# Side-chain swaps in an antibody against an archaeal RNA-binding protein

The site on this archaeal RNA-binding protein posed a mixed chemical problem: its strands and loops placed greasy side chains beside charged ones. A binder had to cover nonpolar surface while supplying partners for polar groups stripped of water.

Target sequence: MVMPLNVLEKSVNKRIHLLLKDNRQLEGKLVGYDDYMNMVLEDTEETKDEQVRRIGTVVLRGNNVVAIVPR

Starting antibody Fv, heavy and light variable domains: VH: QVQLQQSGPRLVRPSQTLSLTCAISGDSVSNIDGYWNWIRQSPSRGLEWLGYTYYNDEWKNDYAVSVKSRITVNPDTSRNQFTLQLNSVTPEDTALYYCARRILLGPLDYWGQGTLVTVSS VL: QSALTQPASVSGSPGQSITISCTGTSSDIGRGNLVSWYQQHPDKAPKVLLYYVKKRASGVSSRFSGSKSGNTASLTISGLQAEDQADYHCSSYASSNAWVFGGGTKLTVL

The predicted pose of the binder on its target:
């Protein structure tokens, strides 16, 4: 597998920043992932329309992620 | 309240196909987050994950390497169930078979009651 | 033969703490935190205790806790009680979308 799975592999137990298809941004600690790029984040913050909220543990389907945003 | 109810023959002869059914209530086999698993348990090897079916734009599967050449897991959306077929069985396939649900990357949260299948002449 | 290694048996007295280990490789336990623990009483299906290494399933006592270091996950049961006598199984995501189990551990409460 190419670049996206390599990024996730190196990011386990670290905070990552994601851009979703609906323009939400998520930042949270990467708990785990599979080869479909489904992910579990914890201690997750959601940013939508400049509003930030804590949403705790989130399970994401890989097809909702547009980008892993660098920090 | 999700429940998984198993059915199928308890005695299978060597070289035949083992077939089991898992009926689902309280959820849909077509749930896009659901992974519909088969697991077996024997005294000598403990729990062994066999494979699953799931729906993501189409029906897909992943299978354990140990059985990949002999296994098929299929949904039956009209009856809200899924099946296990294991071809060319030997006595080493004698085990207690379970079906179980997994939601995305979570645990196996609901299990069937188990079906003891004996492979013997 | 199981992909993850657990001790075959452990024992403890009521009130004590015990720990059950689950050792794999960098391709499963060491790959991430998709590790679960299941309790199985005789003649019953397994029931989830913990997932994501340390999260407790609904209704599970705080006496059950989990941890992971490197390629080894651990289940700790504190304040051991007679009803904790059961088989305990670990599981993990493994690469290539496979899932694996440990060989199981029989816990005896003396």
């Amino acid at each position: 597998m190419v670049m996206p799975l390599n990024v996730l592999e190196k990011s386990v137990n670290k905070r990552i920043h994601l851009l979703l298809k609906d323009n939400r941004q998520l930042e949270g600690k990467l708990v785990g992932y599979d080869d479909y790029m489904n992910m579990v984040l914890e201690d997750t913050e959601e940013t939508k329309d400049e509003q930030v909220r804590r949403i705790g543990t989130v399970v994401l389907r890989g097809n909702n992620v547009v980008a892993i945003v660098p920090r | 309240q999700v429940q998984l109810q198993q059915s199928g023959p308890r005695l299978v002869r060597p070289s035949q196909t083992l077939s089991l059914t898992c009926a689902i209530s309280g959820d849909s086999v077509s749930n896009i987050d659901g992974y519909w698993n088969w697991i077996r348990q024997s005294p000598s090897r403990g729990l062994e994950w066999l494979g699953y079916t799931y729906y993501n734009d189409e029906w897909k599967n992943d299978y354990a390497v140990s059985v990949k050449s002999r296994i098929t897991v299929n949904p039956d959306t009209s009856r809200n169930q899924f099946t296990l077929q294991l071809n060319s069985v030997t006595p080493e396939d004698t085990a207690l078979y379970y079906c179980a649900r997994r939601i995305l990357l979570g645990p196996l949260d609901y299990w069937g009651q188990g079906t003891l299948v004996t492979v013997s002449s | 033969q199981s992909a993850l290694t657990q001790p075959a048996s452990v024992s403890g007295s009521p009130g004590q703490s015990i720990t059950i280990s689950c050792t794999g490789t960098s391709s499963d336990i060491g790959r991430g935190n998709l590790v679960s623990w299941y309790q199985q009483h005789p003649d019953k299906a397994p029931k989830v205790l913990l997932y994501y290494v340390k999260k407790r399933a609904s209704g599970v006592s705080s006496r059950f806790s989990g941890s992971k270091s490197g390629n080894t996950a651990s289940l700790t049961i504190s304040g051991l009680q007679a009803e904790d006598q059961a088989d305990y199984h670990c599981s993990s995501y493994a690469s290539s979308n496979a899932w694996v189990f440990g060989g199981g551990t029989k816990l005896t409460v003396l």

All structures and binding outcomes here were computed, and none came from an assay. Numbering ran sequentially along each chain, without an antibody scheme. Each candidate was made from, and compared with, the incumbent, the best design so far.

## Light p.Asn33Met

Light Asn33, in CDR-L1, hydrogen-bonded to target Asn13 and to the backbone of Val31, against which it also rested. The p.Asn33Met variant was predicted to bind far worse.

Methionine kept the packing and the backbone-to-backbone bond, and light Arg31 gained a bond to target Tyr33. The amide's hydrogen bonds were gone, however, which probably explained the loss.

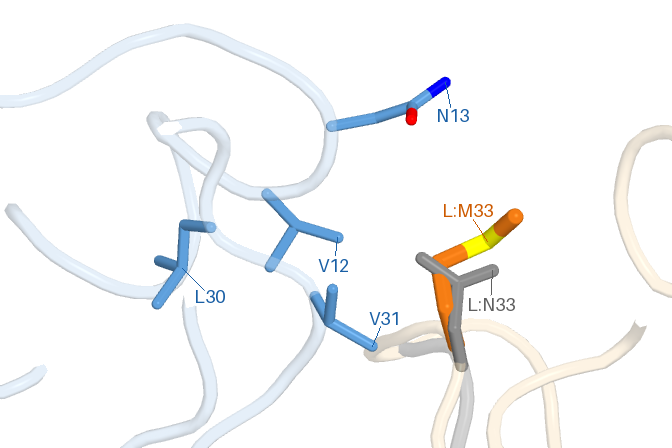
Light p.Asn33Met, with the old side chain gray, the new one orange, and target Val12, Asn13, Leu30 and Val31 blue. Throughout, dashed lines are the polar contacts of just the one model drawn; the text follows the consensus of the predictions, so the two can differ.

## Light p.Leu34Asn

Light Leu34, in CDR-L1, lay against target Gly32 and Tyr33. The takeaway for p.Leu34Asn was that predicted binding deteriorated sharply.

No reliable bound arrangement emerged. An amide is costly to bury, and may have been a poor substitute for leucine's nonpolar surface.

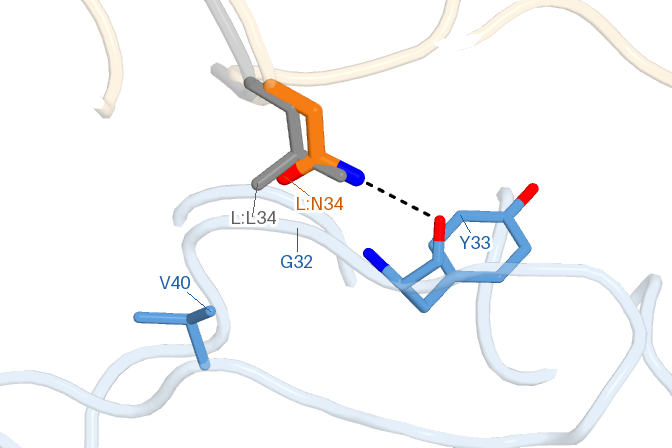
Light p.Leu34Asn beside target Gly32, Tyr33 and Val40.

## Light p.Leu34Trp

This swap replaced the same leucine, over target Gly32 and Tyr33, with tryptophan. In the modelling, it looked like a far worse binder than the incumbent.

Its placement was uncertain too. Taken with the asparagine result, this suggested that both size and nonpolar character mattered here.

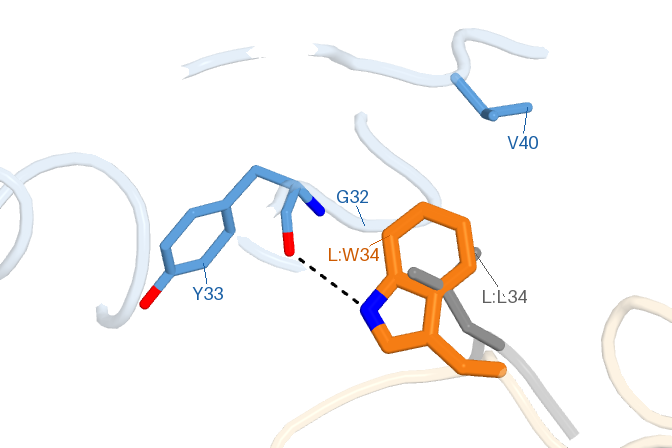
Light p.Leu34Trp beside target Gly32, Tyr33 and Val40.

## Light p.Gly32Asp

Light Gly32, in CDR-L1, only grazed target Val12 and Val31. The p.Gly32Asp form was predicted to grip more tightly and became the incumbent.

Aspartate settled against target Val12 and Gly32 and hydrogen-bonded to the Tyr33 backbone. Its short side chain apparently reached a partner that glycine could not.

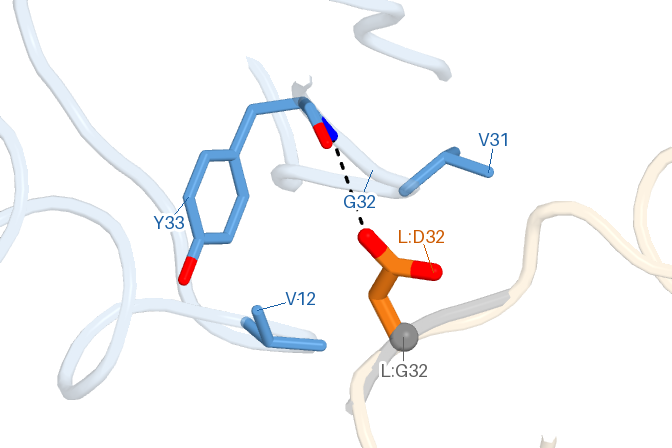
Light p.Gly32Asp with target Val12, Val31, Gly32 and Tyr33.

## Heavy p.Tyr54Asn

Heavy Tyr54, in CDR-H2, leaned on target Tyr36 and hydrogen-bonded to it. Computed engagement by the p.Tyr54Asn variant persisted about unchanged, so the incumbent stayed.

Asparagine made no lasting contact, but heavy Lys60 now met target Tyr36, perhaps compensating.

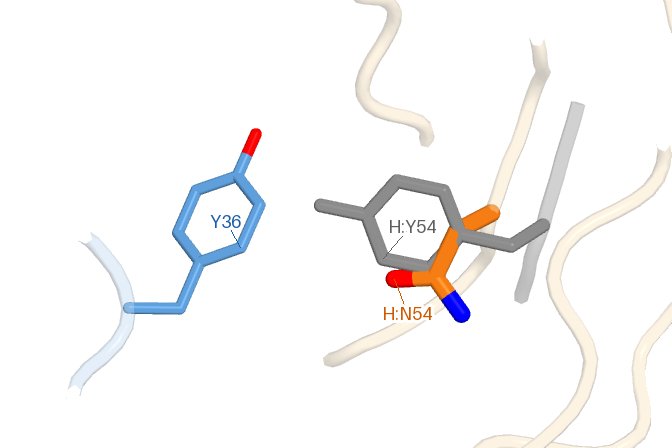
Heavy p.Tyr54Asn near target Tyr36.

## Heavy p.Ile32Thr

Heavy Ile32, in CDR-H1, held target Arg61 through packing and a backbone hydrogen bond. Carrying p.Ile32Thr, the antibody was expected to bind less readily.

Threonine kept only the bond, and light Arg31 lost its bond to the target Tyr33 backbone. The smaller, more polar side chain probably covered the target's arginine less well.

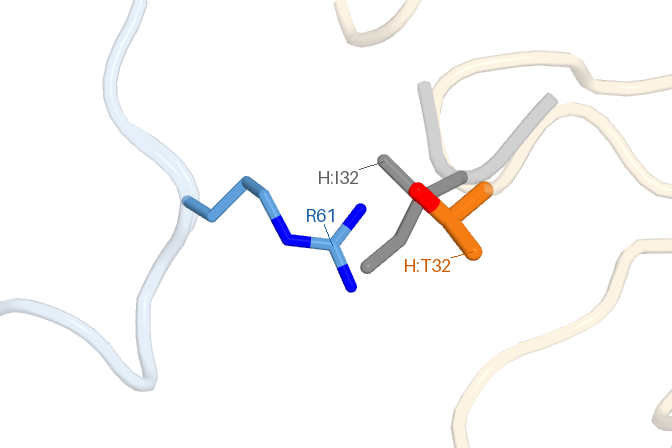
Heavy p.Ile32Thr beside target Arg61.

## Heavy p.Leu105Arg

Heavy Leu105, in CDR-H3, nestled among target Tyr33, Asp34, Asn38, Met39 and Val40. The p.Leu105Arg variant was predicted to bind far worse.

The complex could not be modelled with confidence. Despite the nearby aspartate, this niche probably could not house a long, charged side chain.

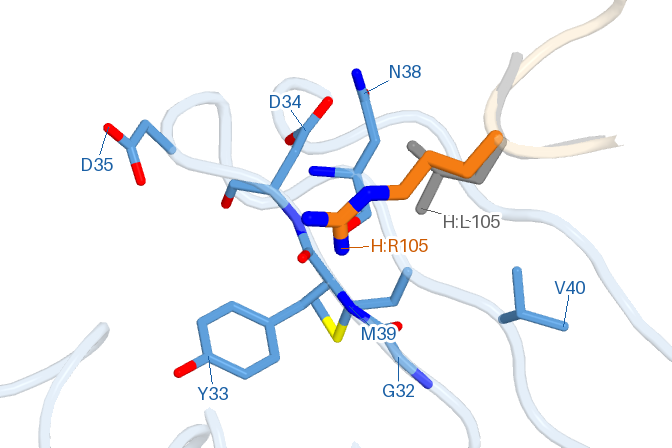
Heavy p.Leu105Arg laid onto the earlier design's pose, among target Tyr33, Asp34, Asn38, Met39 and Val40.

## Light p.Arg31Tyr

Light Arg31, in CDR-L1, formed a salt bridge with target Asp35, touched Tyr33 and bonded to its backbone. The takeaway for p.Arg31Tyr was that computed binding deteriorated.

Tyrosine merely brushed target Val12. A neutral ring apparently could not replace arginine's charge and flexible reach.

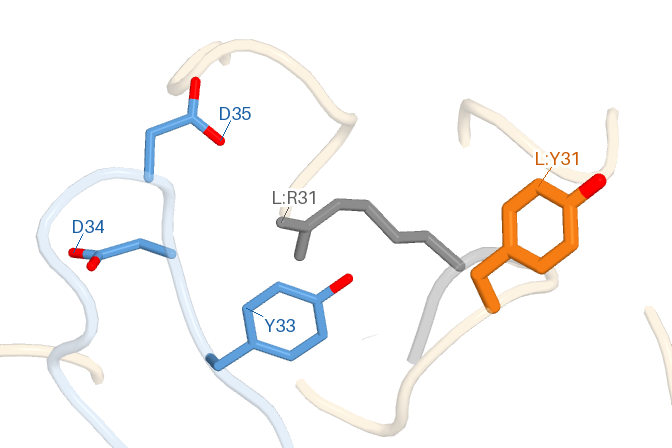
Light p.Arg31Tyr with target Tyr33, Asp34 and Asp35.

## Light p.Ala94Leu

Light Ala94, in CDR-L3, had no consistent contact with the target. In prediction, p.Ala94Leu looked like a better binder than the incumbent, and it was carried forward.

Leucine made no such contact either, so the contacts did not explain the gain.

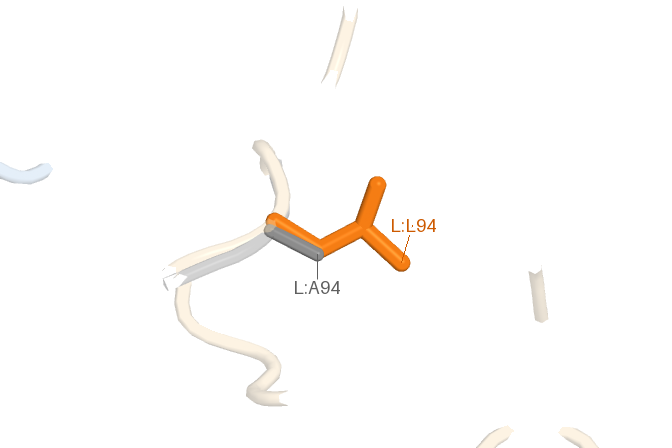
Light p.Ala94Leu, with no target residue close enough to draw.

## Heavy p.Tyr54His + p.Asn56Leu + p.Arg102Asn

In CDR-H2, heavy Tyr54 touched and bonded to target Tyr36, while heavy Asn56 skimmed target Asn63. Heavy Arg102, in CDR-H3, had no stable target partner. The form with all three swaps was predicted to grip more tightly and became the incumbent.

Heavy Leu56 lay against target Arg61, whereas heavy His54 and Asn102 made no lasting contact. Heavy Leu104 gained packing with target Asn38, and hydrogen bonds formed from heavy Ile32 to target Arg61 and from light Lys55 to target Thr57. Heavy Tyr35 and Asp62 lost bonds to target Asn38 and Tyr36, respectively, and light Tyr93 left target Asp34. Better cover of the target's arginine may have helped, but no single swap could be credited.

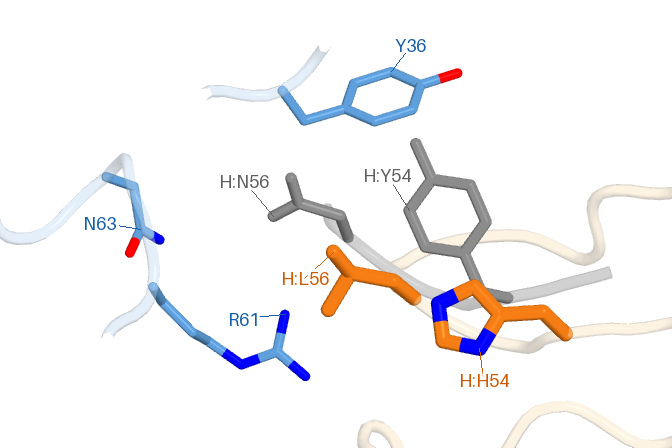
Heavy p.Tyr54His + p.Asn56Leu with target Tyr36, Arg61 and Asn63.

## Heavy p.Leu104Ile + light p.Leu34Ser + light p.Tyr52Asn

Heavy Leu104, in CDR-H3, contacted target Asn38, Val59 and Arg61. Light Leu34 covered target Gly32, and light Tyr52, in CDR-L2, spanned target Val31, Val40 and Thr57. With the three swaps, predicted engagement waned greatly.

No dependable pose was found. Losing nonpolar surface was a plausible cause, though the swaps' effects could not be separated.

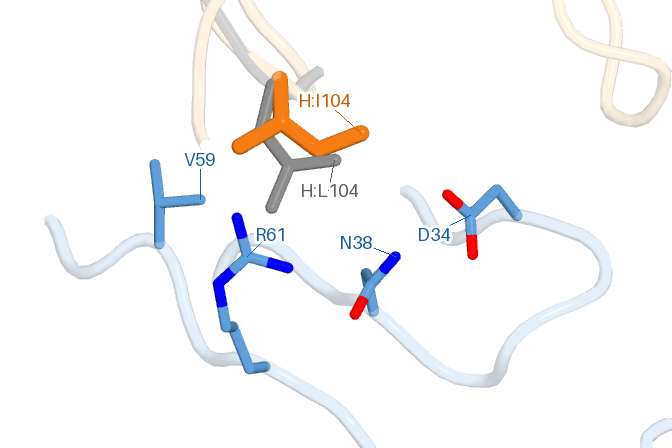
Heavy p.Leu104Ile laid onto the earlier design's pose, near target Asp34, Asn38, Val59 and Arg61.

## Heavy p.Leu105Ser

Heavy Leu105 still sat among target Tyr33, Asp34, Asn38, Met39 and Val40. Carrying p.Leu105Ser, the antibody was expected to bind far less readily.

Its position on the target was unresolved. Small serine and long arginine had both fared badly, suggesting a need for a well-fitted hydrophobic group.

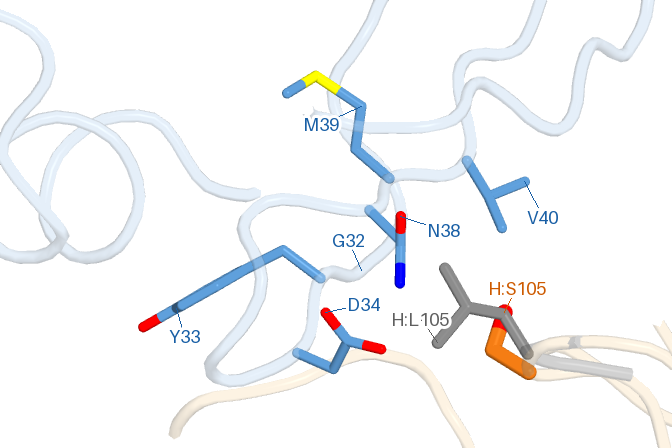
Heavy p.Leu105Ser laid onto the earlier design's pose, among target Tyr33, Asp34, Asn38, Met39 and Val40.

## Light p.Ser96Gly

Light Ser96, in CDR-L3, made only glancing contact with target Asp35. The p.Ser96Gly variant was predicted to bind worse.

Glycine's backbone bonded to target Asp35, but light Ser95 lost its backbone bond to that residue, and light Asn97 its bond to target Asp34. Glycine's flexibility may have unsettled its neighbours.

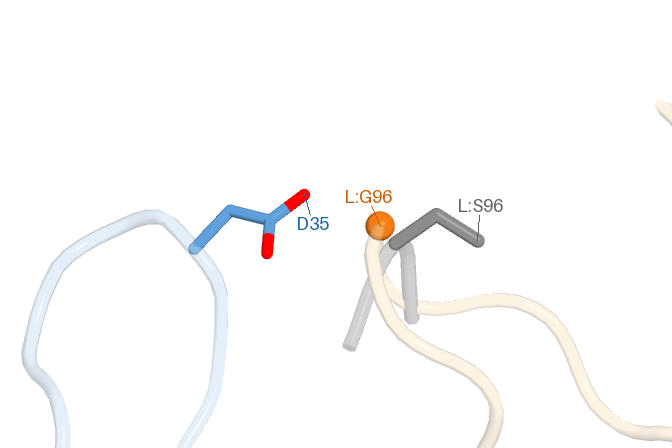
Light p.Ser96Gly beside target Asp35.

## Light p.Asp32Glu

Light Asp32 rested on target Val12 and Gly32 and bonded to the Tyr33 backbone. The takeaway for p.Asp32Glu was that modelled binding deteriorated steeply.

Glutamate held no steady contact, and light Arg31, Asn33 and Lys55 lost bonds to target Tyr33, Val31 and Thr57, respectively. New packing, of heavy Lys60 on target Tyr36 and light Ser95 on target Tyr33, did not compensate. With charge unchanged, the extra methylene was the likely problem.

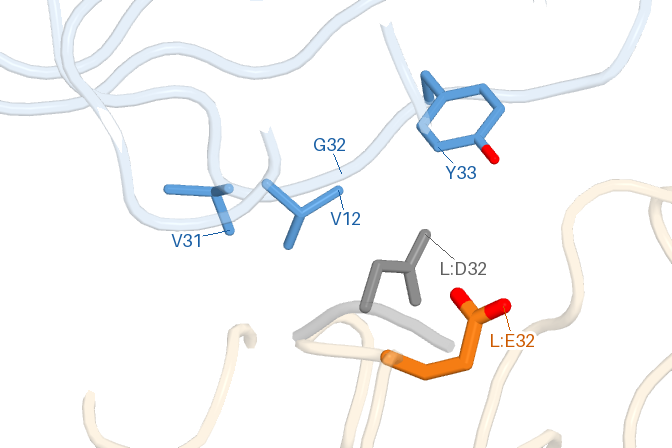
Light p.Asp32Glu with target Val12, Val31, Gly32 and Tyr33.

## Light p.Lys55Asn

Light Lys55, in CDR-L2, hydrogen-bonded to target Thr57. As modelled, p.Lys55Asn looked like neither a better nor a worse binder, and the incumbent remained.

Asparagine lost the contact, suggesting that this bond contributed little.

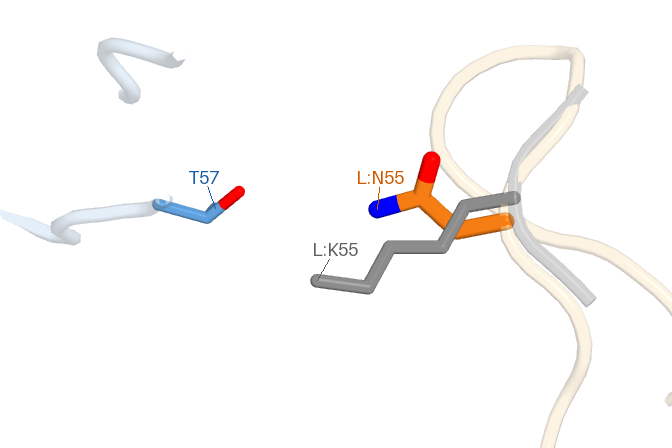
Light p.Lys55Asn near target Thr57.

## Heavy p.Ile32Trp + p.Lys60Glu + p.Leu105Arg

Heavy Ile32 held target Arg61, heavy Lys60 in CDR-H2 grazed target Tyr36, and heavy Leu105 filled its niche by target Tyr33 and Val40. This candidate was predicted to grip far less tightly.

No trustworthy complex emerged. Heavy p.Leu105Arg had been very damaging alone and might have sufficed, leaving the other swaps' effects unknown.

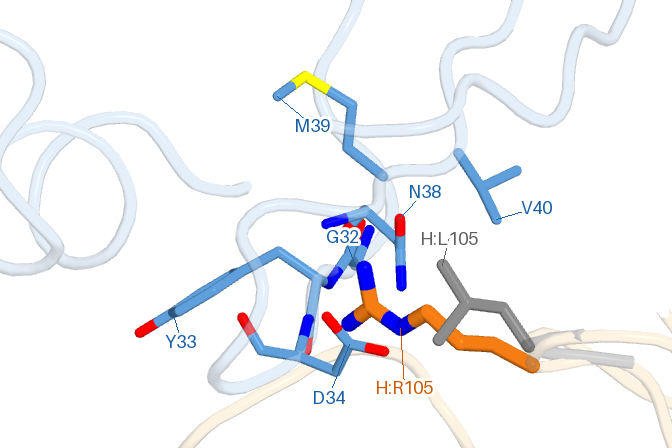
Heavy p.Leu105Arg laid onto the earlier design's pose, with target Tyr33, Asp34, Asn38, Met39 and Val40.

## Heavy p.Leu104Tyr

Heavy Leu104 lay against target Asn38, Val59 and Arg61. Computed engagement by the p.Leu104Tyr variant waned.

Tyrosine kept the same partners, while light Lys55 lost its bond to target Thr57. That bond had seemed dispensable, so the contacts left the decline unexplained.

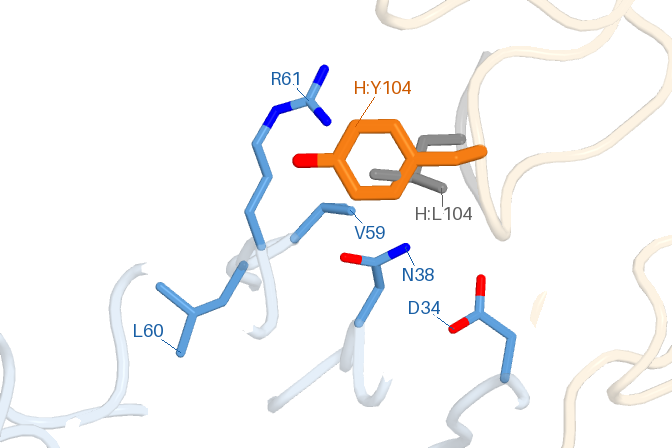
Heavy p.Leu104Tyr with target Asn38, Val59 and Arg61.

## The final design and what the target favored

The best design combined light p.Gly32Asp + p.Ala94Leu with heavy p.Tyr54His + p.Asn56Leu + p.Arg102Asn. It was predicted to bind far better than the start, with a confidently modelled interface.

Final sequences: VH: QVQLQQSGPRLVRPSQTLSLTCAISGDSVSNIDGYWNWIRQSPSRGLEWLGYTHYLDEWKNDYAVSVKSRITVNPDTSRNQFTLQLNSVTPEDTALYYCARNILLGPLDYWGQGTLVTVSS VL: QSALTQPASVSGSPGQSITISCTGTSSDIGRDNLVSWYQQHPDKAPKVLLYYVKKRASGVSSRFSGSKSGNTASLTISGLQAEDQADYHCSSYLSSNAWVFGGGTKLTVL

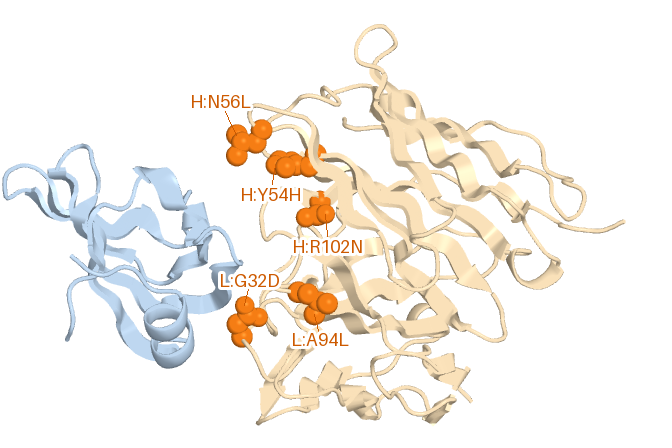
The final complex, with the target pale blue, the binder pale orange and the side chains changed from the start as orange spheres.

In the heavy chain, the predictions favored medium-sized aliphatic side chains: Leu105 in the niche around target Tyr33 and Val40, and Leu104 and Ile32 against target Arg61. Heavy Leu56 and a salt bridge from heavy Asp33 also met that arginine, though neither was tested alone.

In the light chain, they favored Arg31, a short acidic Asp32 and the Asn33 amide for hydrogen bonds along the target's backbone, with nonpolar Leu34 over target Gly32. They also preferred light Leu94, for unclear reasons, and serine over glycine at light position 96, in the loop facing target Asp34 and Asp35.

Heavy position 54 and light position 55 tolerated losing their contacts. The predictions disfavored polar or bulky replacements at the aliphatic contacts, removal of the CDR-L1 hydrogen-bonding groups, and lengthening light Asp32 by even one carbon.